Side-chain replacements in a minibinder against a Flavobacteriaceae response regulator

The target was a response regulator from Flavobacteriaceae, or possibly one domain of it. Its site combined a largely helical stretch, acidic at one end and lysine-rich at the other, with a proline-containing loop.

Target sequence: MKIAIFENEYDTVEMAFKYLNKKYYNNAIIFENYPRSESFSDLTKLVEYDLVIIDLDLSSQSKLDGFGLIRKIENTINQPYKLLIFTGQNLDNDYHTQNGLKNKYPILEKPVNYNKLYNKFQELGISQE

Starting binder sequence: SGEIVSILEKIIDIAKYSKKYADLFKHIRKLDDLIMDDDQFDTLYFVEFNAQILYYIARRPGPDQNEVNIAVGRLLIKVRELIEKVRSS

The 89-residue minibinder faced this site with its second and third helices. Each round altered the reference, meaning the best design so far, and was judged against it. All structures and binding outcomes were computed predictions, not measurements.

In round 1, once Gln52→Leu was made, the predicted interaction with the target was undermined. From helix 3, the glutamine had rested against target Pro111 and hydrogen-bonded to the backbone of Val112. Leucine's side chain cannot form that bond, a plausible cause, although the variant could not be placed reliably. Gln52 stayed.

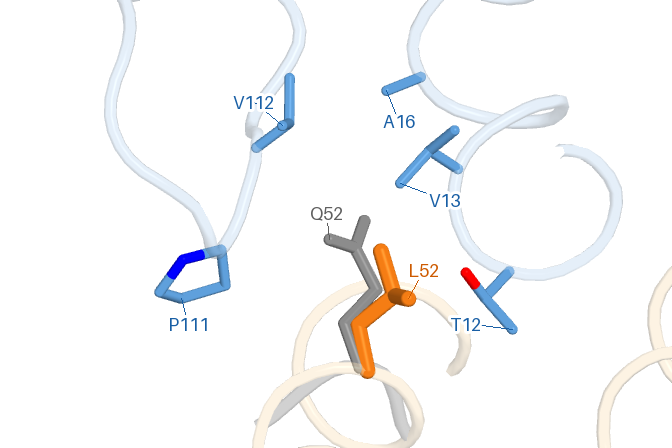
Gln52→Leu laid onto the earlier design's pose, with the old side chain gray, the new one orange, and target residues including Pro111 and Val112 blue. Each close-up shows one of several predicted models, with close polar atoms joined by dashes; a bond that most other predictions lack is treated as absent in the text.

In terms of predicted binding, Asp42→Lys in round 2 was a large improvement over the reference. This helix 3 position gave up a salt bridge to target Lys23 and lay against target Tyr19 instead. Binder Asp38 gained a salt bridge to target Lys22, while binder Asp32 and Phe41 gained contact with target Lys18 and Met15, respectively. Lysine's longer chain probably suited the aromatic ring, and the variant became the reference.

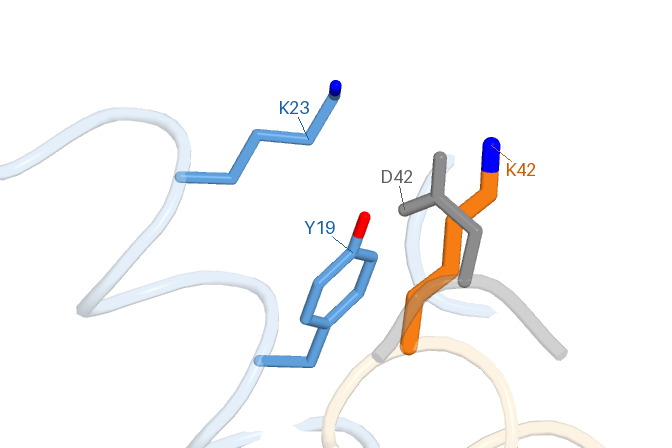
Asp42→Lys beside target Tyr19 and Lys23.

For Phe25→Tyr in round 3, the affinity prediction was a steep decline from the reference. Either ring reached from helix 2 to target Asp11 and Thr12, though binder Glu48 lost contact with Thr12. The added hydroxyl may have been hard to accommodate, but the contacts hardly explained so large an effect. Phe25 was retained.

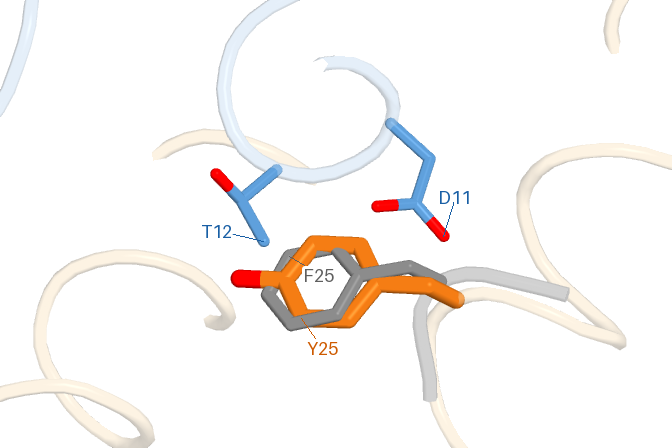
Phe25→Tyr beside target Asp11 and Thr12.

Modelled affinity following Tyr56→Glu in round 4 turned out lower. The helix 3 tyrosine had leaned on Lys110 and Pro111 of the target loop. Glutamate lost those contacts and brought a negative charge near target Glu9, so both poorer packing and repulsion may have contributed. The reference stood.

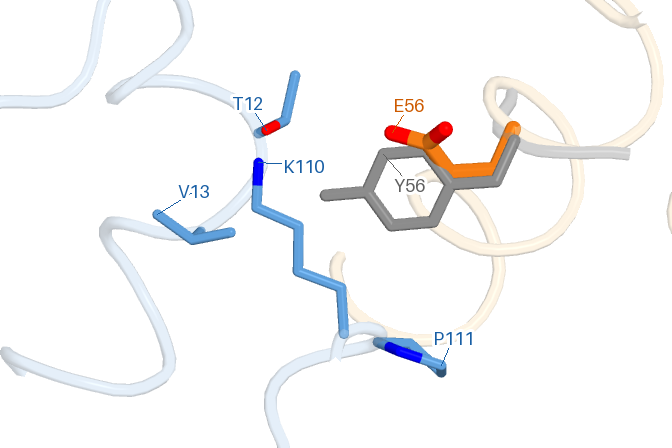
Tyr56→Glu with target Thr12, Val13, Lys110 and Pro111.

In comparison to the reference, the binder carrying Gln52→Ile in round 5 showed a large loss of predicted affinity. In the reference, glutamine hydrogen-bonded to the target backbone at Thr12 and Val112. The isoleucine variant had no dependable modelled arrangement and was dropped. Together with leucine, it suggested that this spot needed a polar group to satisfy the target's backbone.

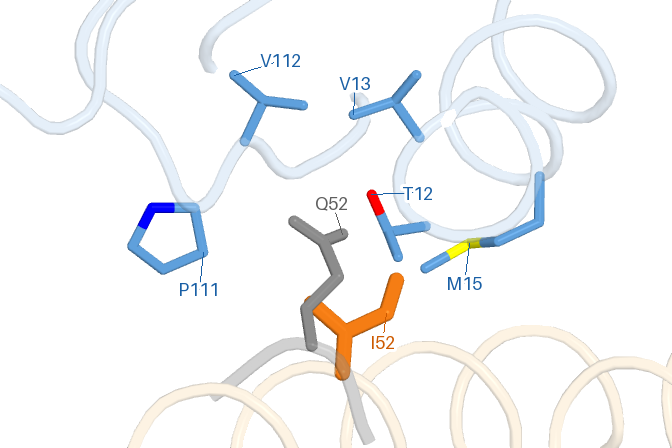
Gln52→Ile with target residues including Thr12, Pro111 and Val112.

Once Arg29→Tyr was made in round 6, the computed interaction was weakened. Arginine on helix 2 had formed a salt bridge with target Glu14, which the uncharged tyrosine only grazed. Binder Asp32 also lost touch with target Met15, as did binder Glu48 with target Thr12. The missing charge pair was the likeliest cause, and Arg29 remained.

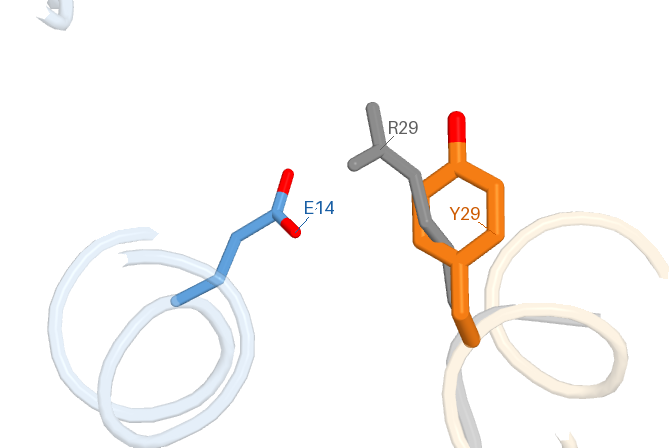
Arg29→Tyr beside target Glu14.

In terms of expected binding, Phe49→Ile in round 7 was a long step backward. The helix 3 ring had spanned target Pro111, Val112 and Asn113, whereas isoleucine reached only Asn113. Binder Phe41 and Glu48 also lost contacts along the target helix. A branched hydrophobic group apparently could not cover the loop as a flat ring did, and Phe49 was kept.

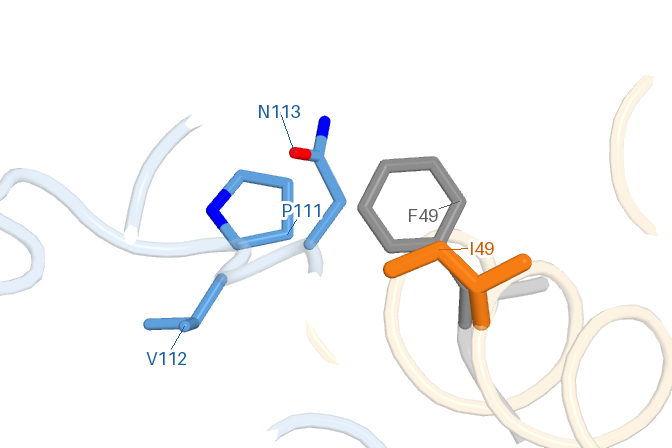
Phe49→Ile with target Pro111, Val112 and Asn113.

The affinity prediction for Phe25→Ser in round 8 was a decline from the reference. Serine still met target Asp11 and Thr12 and added a hydrogen bond to Asp11, but binder Asp32 and Glu48 lost contact with target Met15 and Thr12, respectively. The new bond presumably did not repay the loss of the ring's broad surface. The variant was set aside.

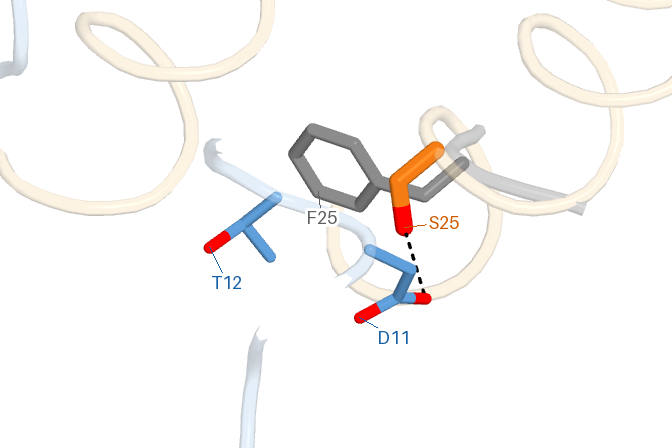
Phe25→Ser beside target Asp11 and Thr12.

Predicted affinity following Leu44→Phe in round 9 turned out much lower. Either residue touched target Met15 from helix 3, but with phenylalanine, binder Asp32 parted from Met15 and binder Glu48 from target Thr12 and Val13. The bulkier ring may have pushed its neighbours out of position. Leu44 stayed.

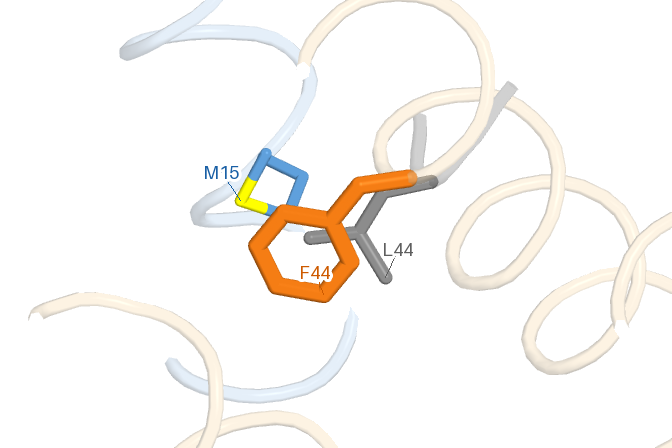
Leu44→Phe beside target Met15.

Compared with the reference, the binder carrying Phe25→Gln in round 10 showed a severe loss of computed affinity. No trustworthy placement emerged to show what became of the contacts with target Asp11 and Thr12. Tyrosine, serine and glutamine all added polarity here, suggesting a preference for the plain nonpolar ring, which was retained.

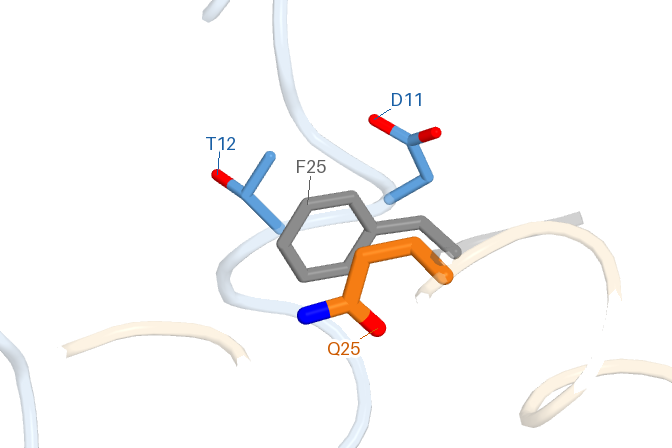
Phe25→Gln with target Asp11 and Thr12.

Once Tyr45→Arg was made in round 11, the modelled interaction was badly undermined. This helix 3 tyrosine had nestled among target Met15, Ala16, Tyr19 and Tyr114, hydrogen-bonding to the Tyr114 backbone. Arginine kept only the packing with the tyrosines. Contacts elsewhere were both gained and lost, with binder Asp38 losing its salt bridge to target Lys22. The ring seemed better shaped to join both parts of the site, and the reference stood.

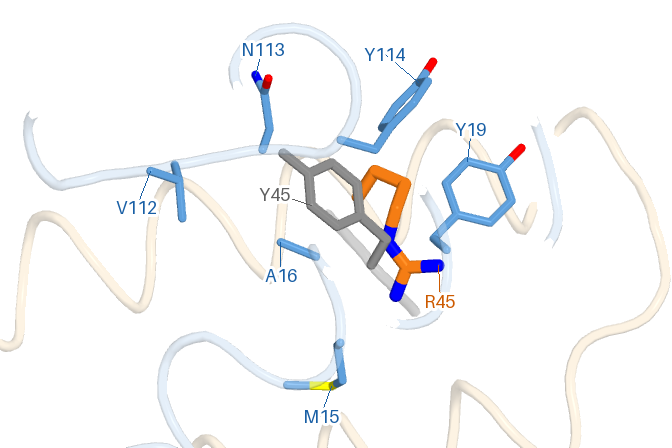
Tyr45→Arg with target residues including Met15, Ala16, Tyr19 and Tyr114.

In terms of predicted binding, Lys42→Arg in round 12 was neither a clear gain nor a clear loss. Arginine lay against target Tyr19 as lysine had, consistent with either long, positively charged side chain suiting that ring. Lys42 was carried forward.

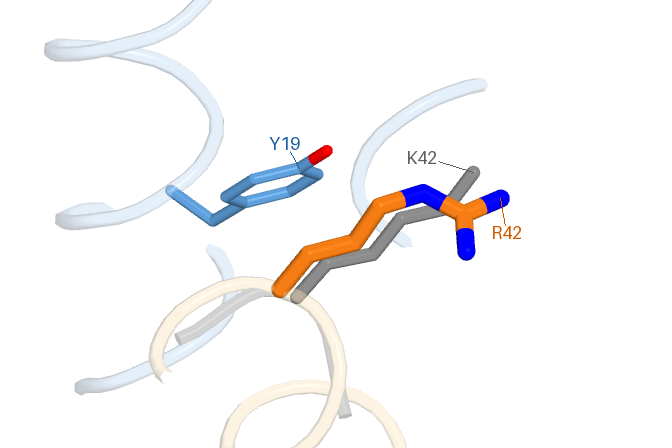
Lys42→Arg beside target Tyr19.

For Tyr55→Thr in round 13, the affinity prediction was a decline. From helix 3, tyrosine had contacted target Glu9 and Thr12 and hydrogen-bonded to Glu9. Threonine made no lasting contact with the target, probably because its hydroxyl sat on too short a side chain. Tyr55 remained.

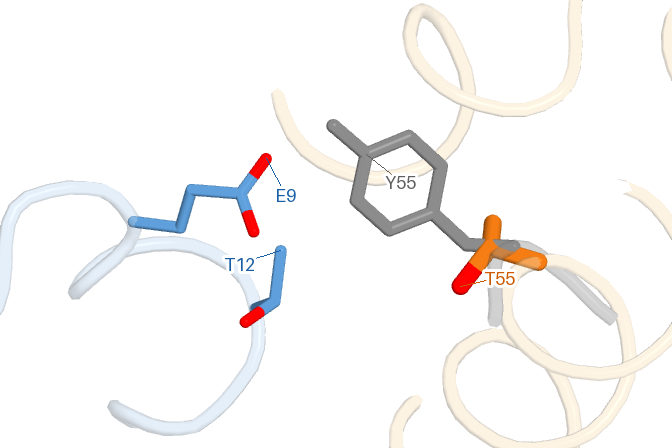
Tyr55→Thr beside target Glu9 and Thr12.

Computed affinity following Asp32→Ser in round 14 turned out higher only if judged against the same reference as its predecessor in the series, Phe49→His, which is therefore taken first: that replacement left predicted affinity essentially unchanged. Histidine lost phenylalanine's packing against target Pro111 and Val112, but still met Asn113 and hydrogen-bonded to the Val112 backbone. Unlike isoleucine, it offered a flat ring and a polar bond, which may have compensated. Phe49 stayed.

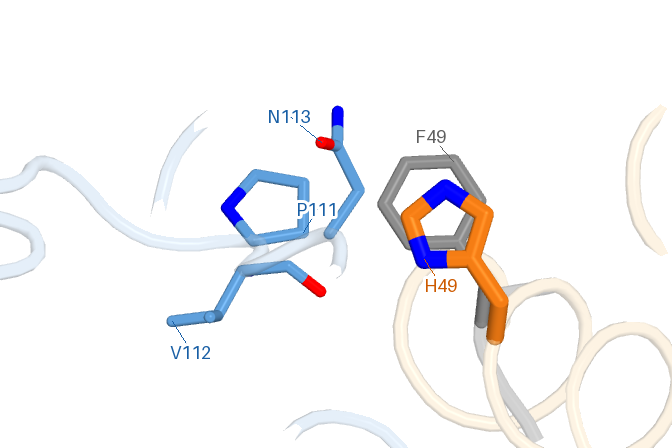
Phe49→His with target Pro111, Val112 and Asn113.

In comparison to that reference, the binder carrying Asp32→Ser, properly counted as round 15, showed a gain in predicted affinity. The helix 2 aspartate had touched target Met15 and formed a salt bridge with Lys18, but sat near the like-charged target Glu14. Serine held Lys18 through a hydrogen bond. Relief from repulsion probably outweighed the lost contacts, and this variant became the reference.

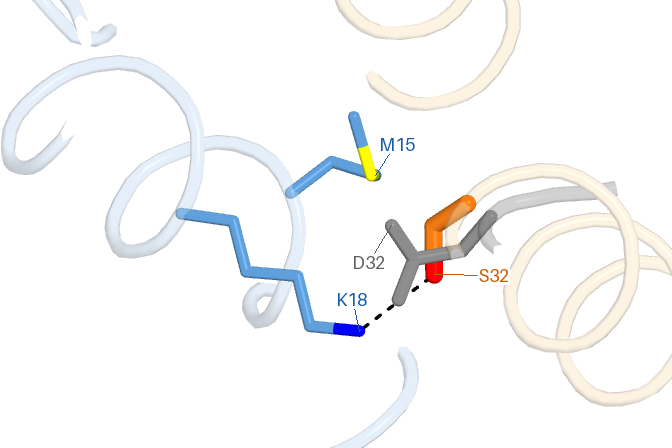
Asp32→Ser beside target Met15 and Lys18.

Once Tyr55→Asn was made in round 16, the expected interaction was weakened. Asparagine lost the hydrogen bond to target Glu9 and merely brushed Thr12, while binder Tyr56 came away from target Lys110 and Pro111. As with threonine, polarity without reach seemed insufficient. Tyr55 was kept.

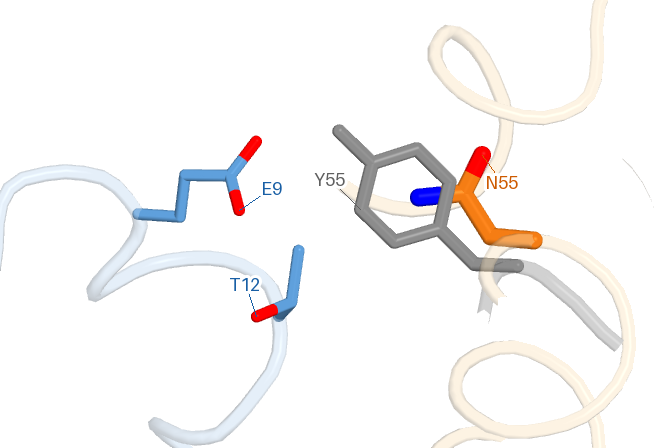
Tyr55→Asn beside target Glu9 and Thr12.

In terms of predicted binding, Glu48→Gly together with Tyr56→Leu in round 17 was an improvement over the reference. On helix 3, glutamate had contacted target Val13 and Met15 and hydrogen-bonded to the backbone of Glu14 and Met15, whereas glycine scarcely reached Met15. Leucine preserved the contacts with target Lys110 and Pro111. Binder Ile28 and Ser32 now met target Met15 and binder Tyr45 met target Asn113, although binder Gln52 left target Thr12. Removing a charged side chain may have allowed a closer fit, but neither replacement could be credited alone. Both entered the reference.

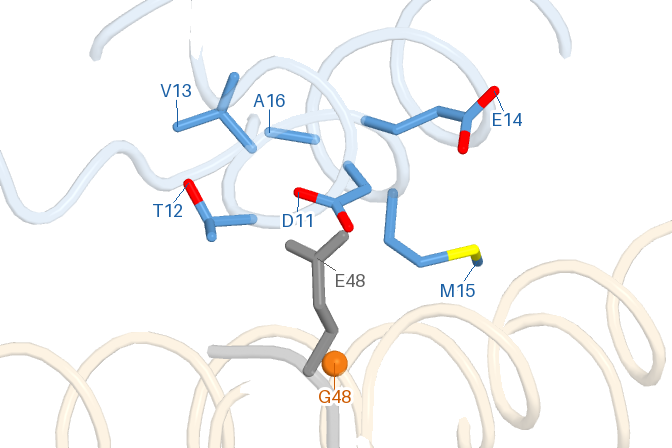
Glu48→Gly with the target stretch from Asp11 to Ala16.

The affinity prediction for Phe41→Tyr in round 18 showed no real departure from the reference. The helix 3 ring still lay against target Met15, Tyr19 and Lys22, though no longer Lys18. Either aromatic residue apparently served, and Phe41 remained.

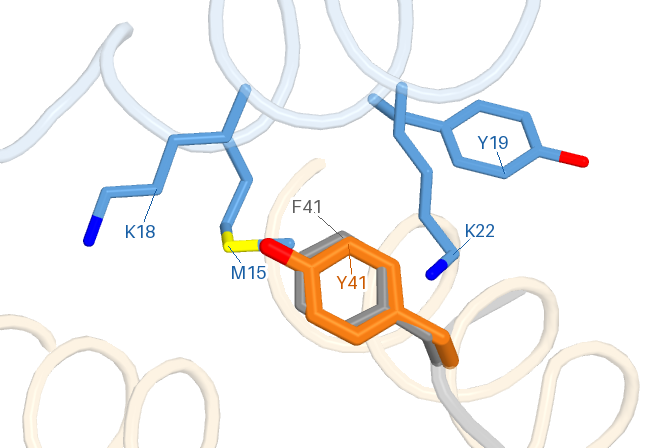
Phe41→Tyr with target Met15, Lys18, Tyr19 and Lys22.

The best design was that of round 17, carrying Asp32→Ser, Asp42→Lys, Glu48→Gly and Tyr56→Leu. It was predicted to bind far better than the start, with a confidently modelled interface.

Final binder sequence: SGEIVSILEKIIDIAKYSKKYADLFKHIRKLSDLIMDDDQFKTLYFVGFNAQILYLIARRPGPDQNEVNIAVGRLLIKVRELIEKVRSS

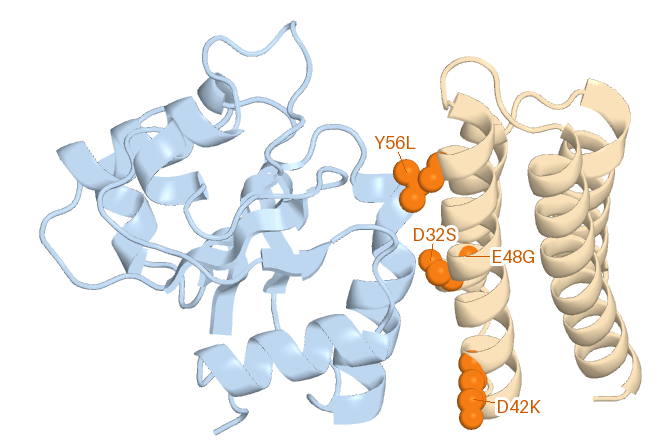
The whole final complex, with the target pale blue, the binder pale orange, and side chains that differ from the start as orange spheres.

Overall, the predictions favored a binder that covered target Met15 and Tyr19 with an aromatic residue at position 41, leucine at 44 and tyrosine at 45, helped by lysine or arginine at 42. Along the target loop they favored a flat ring at binder position 49 and a backbone-binding glutamine at 52. The acidic end was best met by binder Phe25, a positive Arg29 and the long hydrogen-bonding reach of Tyr55. Neutral serine was preferred at 32, as was glycine at 48 when paired with leucine at 56.

The predictions disfavored acidic binder residues at 32, 42 and 56, aliphatic ones at 49 and 52, added polarity at 25, loss of the charge at 29, extra bulk at 44, arginine at 45, and short side chains at 55.